Engineer: The target is the DUF7587 domain-containing protein from Aspergillus.

Target sequence: MPSWESGRFVYRVESDHSRAQMIEDLGILSEGNQWVPFRPQDWRQRSDLQVELWVHLNWGNRRPTAFISTSSDREWAFHEAKRRRRAGETNVRVHMIDASRLGAYRSREGHKVTVMKLDTWLNVAKTYLPEYADFPCSENEYLFLHCIPEDLIVKTWWW

Starting nanobody, numbered sequentially: QVQLVETGGGLVQTGGSLRLSCKASGRTDSVKMYGWFRQAPGKERDFVAKIVGNGLFSTYADSVKGRFTISRDNASNMVYLLMNNLKPEDTAVYYCAAALRLRYRTRYPSSYDYWGQGTQVTVSS

Predicted complex (target, then binder):
């Protein structure tokens, strides 16, 4: 693609062991079923957002959440795919996802999209990263809420 | 261990409306996807609509888009199919289905683990 074309891309590694699942006509759905606001309107909604973020970022002992992690680091994604393949995971793949637009909007196909950088999510929720989260990678992390719509998935590599 | 019972079928004139109901019972908190399918005489069971178990996302077959609405009642374990502007080609037995696991091919009956008995919808000219 020409270097002048707009293109913020984020990457998601999936396999048969992934908790989020691709669904035809929809895309990649979050494993957690709860609704969590992008823009909390009261203290309860803000608390819900804070808890959901904290649980999601606590990779050690977490329940399913409404968030779906992606990374802008393509090389990390390919390295992670190779690692999972070597570890015996099946159907390992990397999805390239168009994240040129952030915030809350509707995709070209009319699906709700909510995606922000991790630090923006933390700022909206007025919260801090858990002490055991991988802080050095936070600049590359983008979280989708509830779904990564299928029409934002522009390319997939298989391993 | 999920039971599904459909109600609300019947005879209606072209242009009319019906609301189908599906009562889910048993381990309904494990359901990841609900679907409505229909089977016309001499035809295979066709996808109509689906809704994620949390109620946030739904999709439709092209033939019913804009006329039918699938919805889920948060507390009652009910799944509804509101059918407006009915046409003779909508005549079929309508089935509610539930999946305990998400599979890519959610338009296909084989992706669903539990089924209701069906309810007849007949649209007259």
């Amino acid at each position: 693609m020409p270097s002048w074309e707009s293109g913020r891309f984020v990457y998601r590694v999936e396999s048969d062991h992934s908790r989020a699942q691709m669904i035809e006509d929809l895309g990649i759905l979050s494993e957690g079923n709860q609704w969590v606001p992008f823009r909390p309107q009261d203290w309860r909604q803000r608390s819900d957002l804070q808890v959901e973020l904290w649980v999601h970022l606590n990779w050690g002992n977490r329940r399913p959440t409404a968030f779906i992690s992606t990374s802008s680091d393509r090389e990390w994604a390919f390295h992670e795919a190779k690692r999972r393949r070597r570890a015996g995971e099946t159907n390992v793949r990397v999805h390239m996802i168009d994240a040129s637009r952030l915030g809350a909007y509707r995709s070209r196909e009319g699906h709700k999209v909510t995606v922000m950088k991790l630090d923006t999510w933390l700022n909206v929720a007025k919260t801090y990263l858990p002490e055991y989260a991988d802080f050095p990678c936070s600049e590359n992390e983008y979280l989708f809420l509830h779904c990564i719509p299928e029409d934002l998935i522009v390319k997939t590599w298989w391993w | 261990q999920v039971q599904l019972v459909e109600t609300g079928g019947g005879l209606v004139q072209t242009g009319g409306s019906l609301r189908l109901s599906c009562k889910a019972s048993g381990r309904t908190d494990s359901v990841k996807m609900y679907g409505w399918f229909r089977q016309a005489p001499g035809k295979e069971r066709d996808f109509v609509a689906k809704i994620v178990g949390n109620g946030l996302f739904s999709t439709y077959a092209d033939s019913v888009k804009g006329r039918f609405t699938i919805s889920r009642d948060n507390a009652s374990n009910m799944v509804y199919l509101l059918m407006n502007n009915l046409k003779p080609e909508d005549t079929a037995v309508y089935y509610c289905a539930a999946a305990l696991r998400l599979r890519y091919r959610t338009r296909y009956p084989s992706s669903y683990d539990y089924w209701g008995q069906g309810t007849q919808v007949t649209v007259s000219s």

Analyst: Every structure and binding effect discussed here is a computed prediction, not a measurement.

Engineer: What does p.Asn54Asp/p.Leu102Phe/p.Tyr104Ser do to the nanobody?

Analyst: Predicted affinity falls sharply, and no reliable pose emerges. In the baseline, CDR2's Asn54 hydrogen-bonds to the backbone of target Asn33. In CDR3, Leu102 rests against target Ile23 and Leu29, while Tyr104 covers target Met22, Ile23 and Glu24. Added charge, extra bulk or the lost ring could each be responsible.

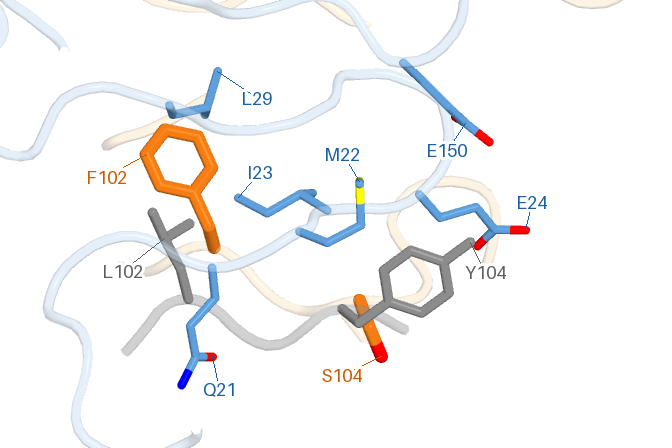
Replacements p.Leu102Phe/p.Tyr104Ser near target Ile23, Glu24 and Leu29, with old side chains gray, new ones orange and target residues blue. In every panel, a dashed line is a polar contact in that particular model; the text goes by what most predictions agree on, which may be fewer bonds.

Engineer: And p.Leu56Val/p.Tyr104Arg/p.Arg107Lys?

Analyst: That is a far poorer predicted binder, with uncertain placement. The baseline's Leu56, in CDR2, touches target Trp35 and His146, and its Arg107, in CDR3, forms a salt bridge with target Asp25. Shorter side chains may not reach these partners, but Tyr104 changes too.

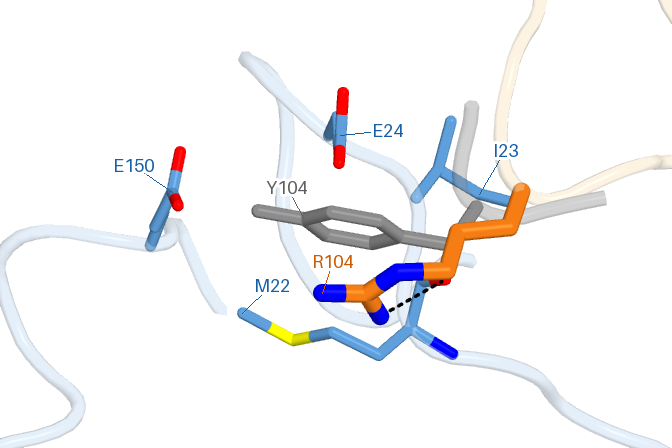
Replacement p.Tyr104Arg beside target Met22, Ile23 and Glu24.

Engineer: What about p.Arg105Ile alone?

Analyst: It underperforms badly in silico, leaving no dependable pose. This CDR3 arginine only grazes target Glu24, so its contacts don't explain the loss.

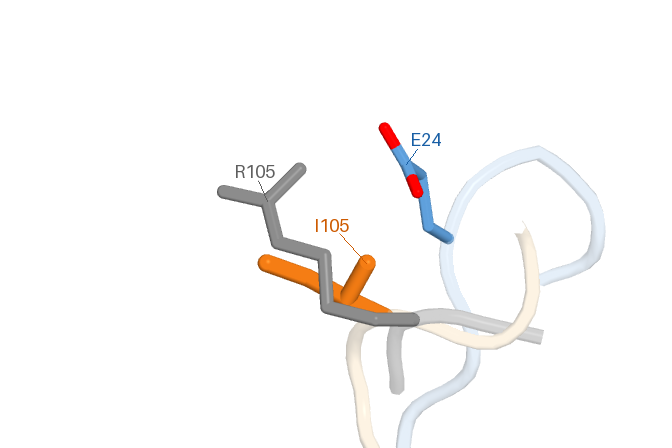
Replacement p.Arg105Ile near target Glu24.

Engineer: How does p.Lys50Met/p.Leu102Phe/p.Thr106Glu fare?

Analyst: Predicted affinity is much lower, and the binding mode is unresolved. CDR2's Lys50 pairs with target Asp25 and hydrogen-bonds to the Glu24 backbone, which methionine's side chain cannot imitate. CDR3's Thr106 contacts target Ile23 and Glu24, so glutamate there might be repelled by the acidic loop. Neither effect is separable from the Leu102 replacement.

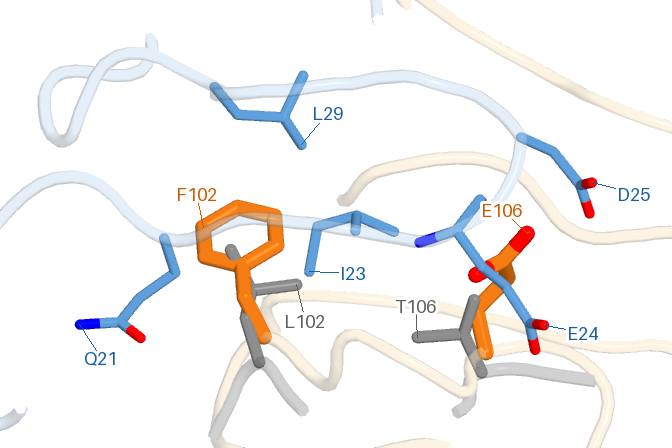
Replacements p.Leu102Phe/p.Thr106Glu, overlaid on the baseline pose, near target Ile23, Glu24, Asp25 and Leu29.

Engineer: Next is p.Val52Leu/p.Leu56Ile/p.Tyr108Phe.

Analyst: The result is a large predicted loss, without a trustworthy pose. In the baseline, CDR2's Val52 sits against target Leu29, and CDR3's Tyr108 hardly reaches target Glu24. The replacements are conservative, but reshaping positions 52 and 56 may spoil a close fit.

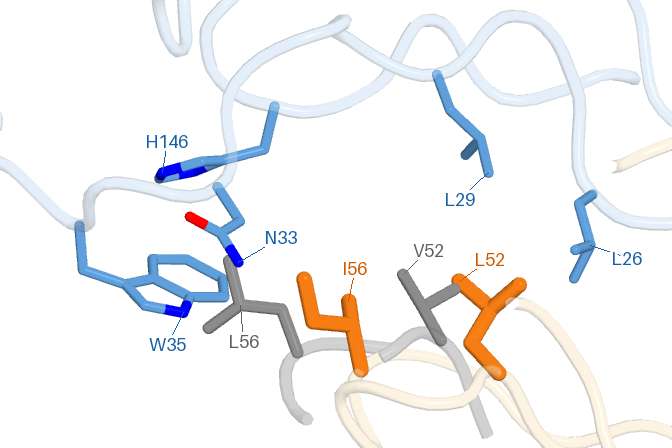
Replacements p.Val52Leu/p.Leu56Ile near target Leu29, Trp35 and His146.

Engineer: What happens with p.Leu102His/p.Arg103Gly/p.Thr106Ile?

Analyst: Predicted affinity drops steeply, and the model cannot place the nanobody reliably. Histidine brings polarity to Leu102's hydrophobic contact, and isoleucine removes Thr106's hydroxyl. Arg103 only brushes target Met22 and Ile23, though glycine could loosen CDR3.

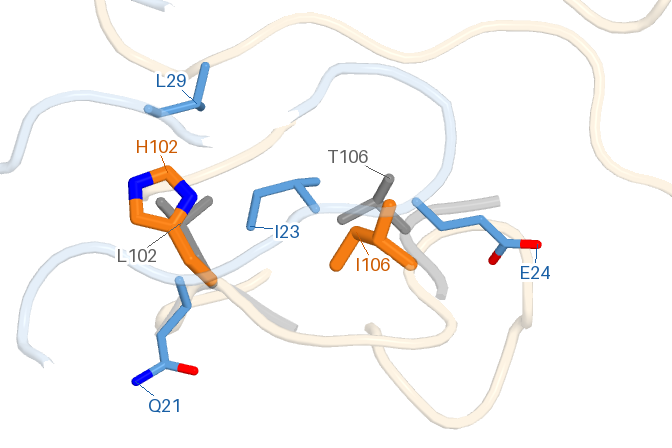
Replacements p.Leu102His/p.Thr106Ile near target Ile23, Glu24 and Leu29.

Engineer: And p.Leu102Ile by itself?

Analyst: It is a much poorer predicted binder, again with no settled pose. Isoleucine matches leucine's size but branches nearer the backbone, which suggests that shape matters against target Ile23 and Leu29.

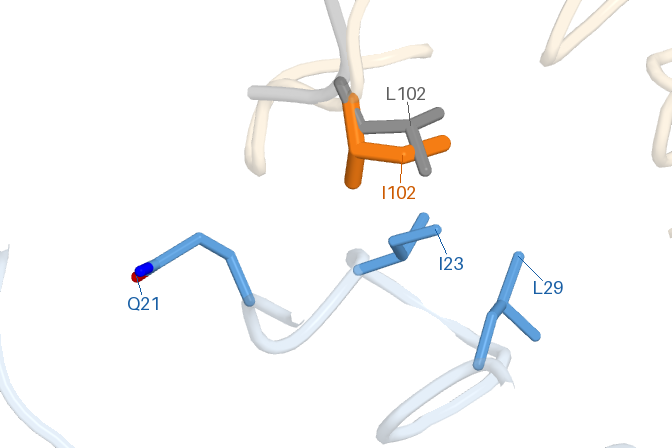
Replacement p.Leu102Ile beside target Gln21, Ile23 and Leu29.

Engineer: What does p.Tyr104Arg do alone?

Analyst: Predicted affinity falls, and the pose becomes uncertain. The baseline's tyrosine lies along target Met22 to Glu24, bonding backbone to backbone with Glu24. A flexible, charged arginine probably covers that stretch less well, despite the nearby acid.

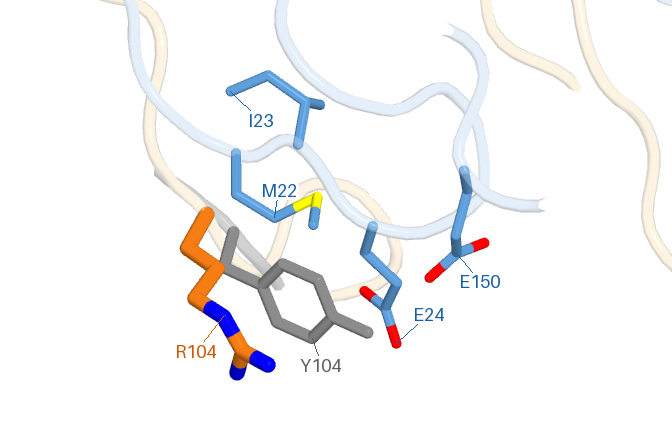
Replacement p.Tyr104Arg near target Met22, Ile23, Glu24 and Glu150.

Engineer: How about p.Phe57Tyr/p.Arg105Glu?

Analyst: Predicted affinity rises, and this candidate becomes the baseline. In CDR2, Tyr57 keeps phenylalanine's contacts with target His146 and Cys147, and also touches target Lys112 and hydrogen-bonds to its backbone. Nanobody Lys50 gains contact with target Leu26, while Glu105, like the arginine, only skims target Glu24. The new hydroxyl is a plausible cause, but neither replacement is isolated.

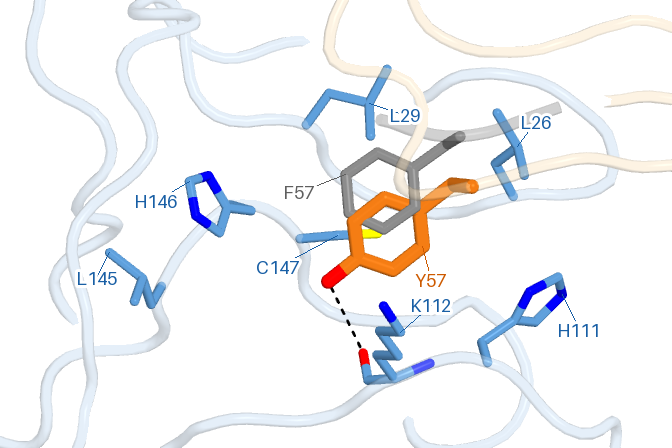
Replacement p.Phe57Tyr near target Lys112, His146 and Cys147.

Engineer: From there, what about p.Lys50Tyr/p.Arg103Thr?

Analyst: It underperforms heavily in silico, with no credible pose. Tyrosine cannot reproduce Lys50's salt bridge to target Asp25 and may crowd target Leu26. Arg103 has little contact with target Ile23, but its replacement could contribute.

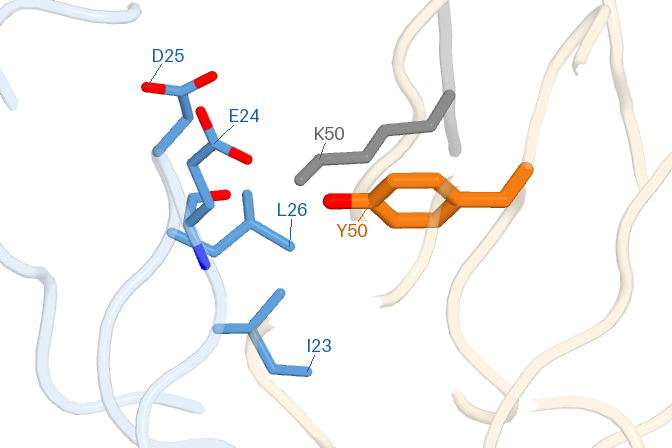
Replacement p.Lys50Tyr near target Glu24, Asp25 and Leu26.

Engineer: And p.Arg103Gly/p.Tyr104Leu/p.Glu105Tyr?

Analyst: That brings a large predicted loss and an unresolved pose. Of these nanobody positions, only 104 makes substantial contact in the baseline. Losing its ring may matter, as may remodelling the loop on either side.

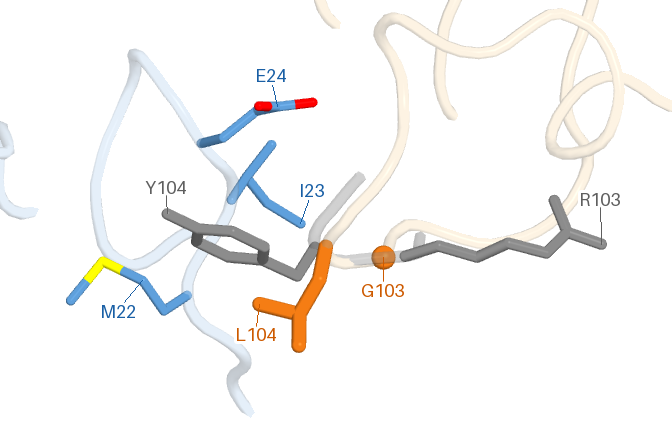
Replacements p.Arg103Gly/p.Tyr104Leu, overlaid on the baseline pose, beside target Met22, Ile23 and Glu24.

Engineer: What comes of p.Met33Leu/p.Leu102Trp?

Analyst: Predicted affinity is far lower, and no placement is convincing. CDR1's Met33 lightly touches target Ile23, Leu26 and Leu29, bordering Leu102's patch. Tryptophan may be too bulky there, though the replacements cannot be judged separately.

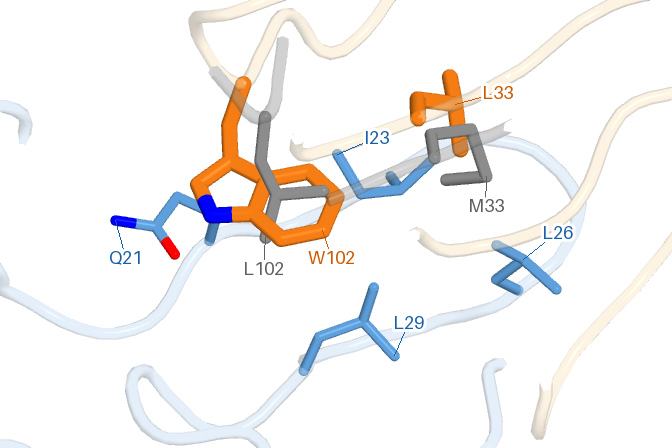
Replacements p.Met33Leu/p.Leu102Trp near target Ile23, Leu26 and Leu29.

Engineer: How does p.Lys32Ser/p.Tyr104His compare?

Analyst: It is a poorer predicted binder. His104 keeps the backbone bond to target Glu24 and adds a hydrogen bond to the Met22 backbone, but gives up tyrosine's packing on Met22 and Ile23. In CDR1, Ser32 loses lysine's faint contact with target Glu31 and Asn33. The added bond apparently doesn't compensate.

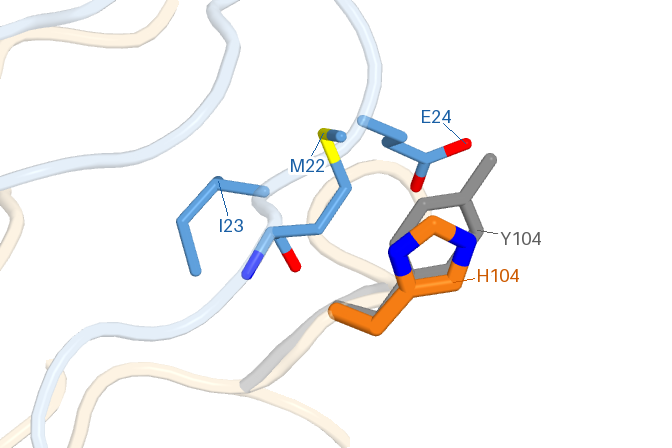
Replacement p.Tyr104His beside target Met22, Ile23 and Glu24.

Engineer: What about p.Lys32Arg?

Analyst: This candidate outperforms the baseline in silico and takes its place. Arg32 hydrogen-bonds to the backbone of target Ser30 and Glu31 and leans on Asn33. Its longer reach and broad donor group seem to suit that loop, even though nanobody Lys50 loses its salt bridge with target Asp25.

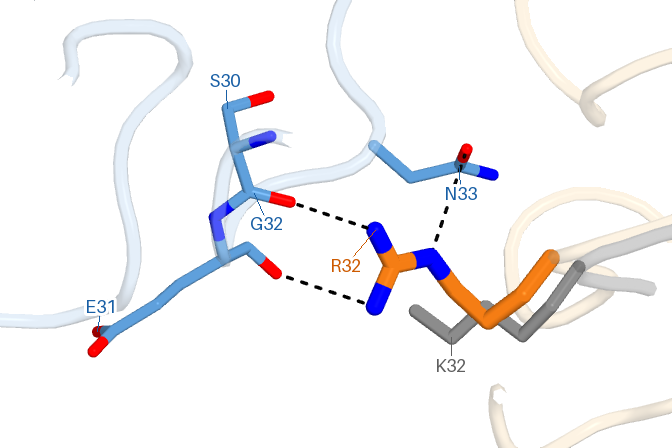
Replacement p.Lys32Arg by the target loop from Ser30 to Asn33.

Engineer: And p.Val52Ser/p.Tyr104Phe?

Analyst: Predicted affinity is lower. Phe104 preserves tyrosine's contacts, but Ser52 retains little of valine's contact with target Leu29, and nanobody Thr106 loses a hydrogen bond to target Glu24. Weaker hydrophobic packing at 52 is a likely, though unisolated, cause.

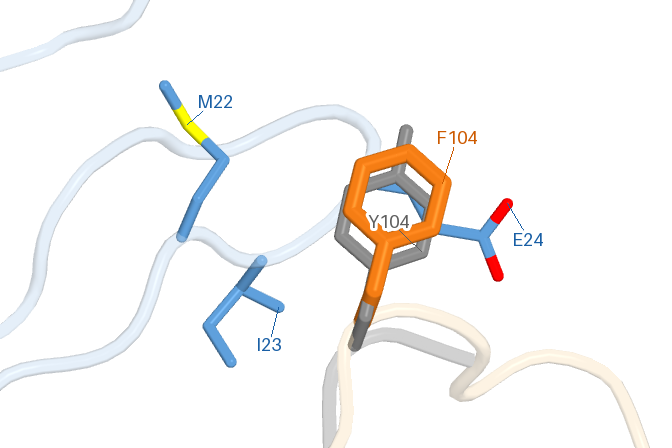
Replacement p.Tyr104Phe beside target Met22, Ile23 and Glu24.

Engineer: What does p.Tyr104Phe/p.Arg107His/p.Tyr108Ser give?

Analyst: A predicted gain, so all three replacements enter the baseline. Phe104 again keeps the ring's contacts, suggesting the hydroxyl is dispensable. His107 gives up arginine's salt bridge to target Asp25, but lies against Glu24 and Asp25 and hydrogen-bonds to Glu24. Nanobody Thr106 gains packing on target Ile23 while losing a hydrogen bond to Glu24. Neither residue at 108 steadily touches the target, and no single replacement can take the credit.

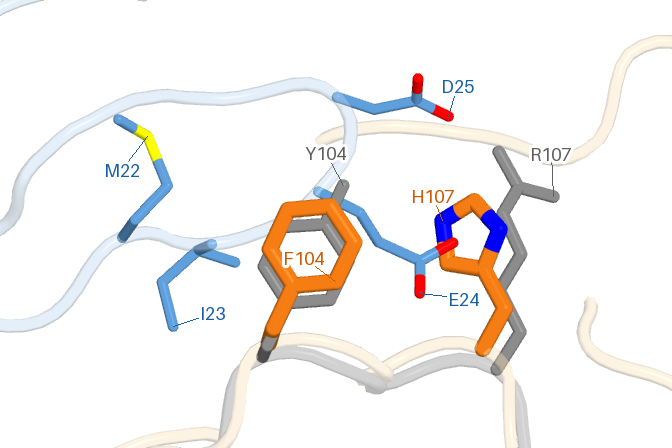
Replacements p.Tyr104Phe/p.Arg107His near target Met22, Ile23, Glu24 and Asp25.

Engineer: How about p.Arg32Gln/p.Tyr57Gln/p.Ser58His?

Analyst: Predicted affinity falls a long way, and the pose shifts. Gln32 has no steady target contact. Gln57 holds only target Cys147, losing Leu26, Lys112 and His146, while CDR2's His58 merely brushes target Leu26 and His111. Nanobody Asn54 also loses its backbone bond to target Asn33. Removing the arginine and the ring together probably unseats the nanobody.

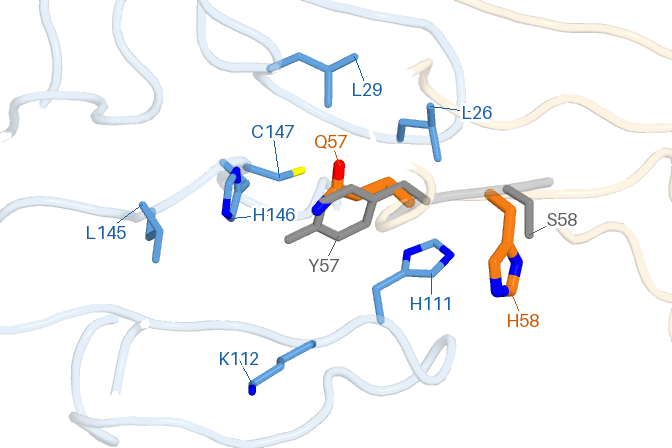
Replacements p.Tyr57Gln/p.Ser58His near target Leu26, His111, Lys112, His146 and Cys147.

Engineer: Which design is best overall?

Analyst: The one carrying p.Lys32Arg/p.Phe57Tyr/p.Tyr104Phe/p.Arg105Glu/p.Arg107His/p.Tyr108Ser. Its predicted affinity is far higher than the starting nanobody's, and its interface is confidently modelled.

Final sequence: QVQLVETGGGLVQTGGSLRLSCKASGRTDSVRMYGWFRQAPGKERDFVAKIVGNGLYSTYADSVKGRFTISRDNASNMVYLLMNNLKPEDTAVYYCAAALRLRFETHSPSSYDYWGQGTQVTVSS

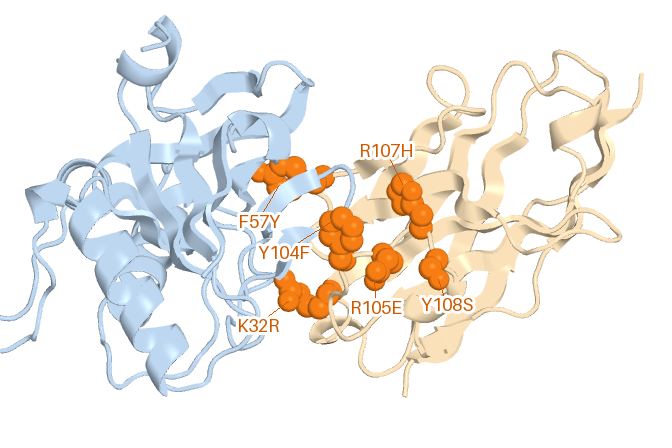
The whole final complex, with the target pale blue, the nanobody pale orange and side chains that differ from the start as orange spheres.

Engineer: So what does this target want from a binder?

Analyst: The predictions favor close-fitting hydrophobic side chains against target Ile23 and Leu29, specifically leucine at nanobody position 102 and valine at 52. They favor phenylalanine or tyrosine at 104, along target Met22 to Glu24, with Lys50, Thr106 and His107 hydrogen-bonding to Glu24. Salt bridges to target Asp25 appear optional.

Around that core, they favor arginine at 32 for the backbone of target Ser30 and Glu31, Leu56 against target Trp35 and His146, and tyrosine at 57 reaching target Lys112.

They disfavor reshaping Leu102, even to isoleucine, putting arginine at 104, or placing isoleucine at the seemingly peripheral 105. Replacing Lys50, Val52, Leu56 or Thr106 also looks risky, although that evidence comes only from combined replacements.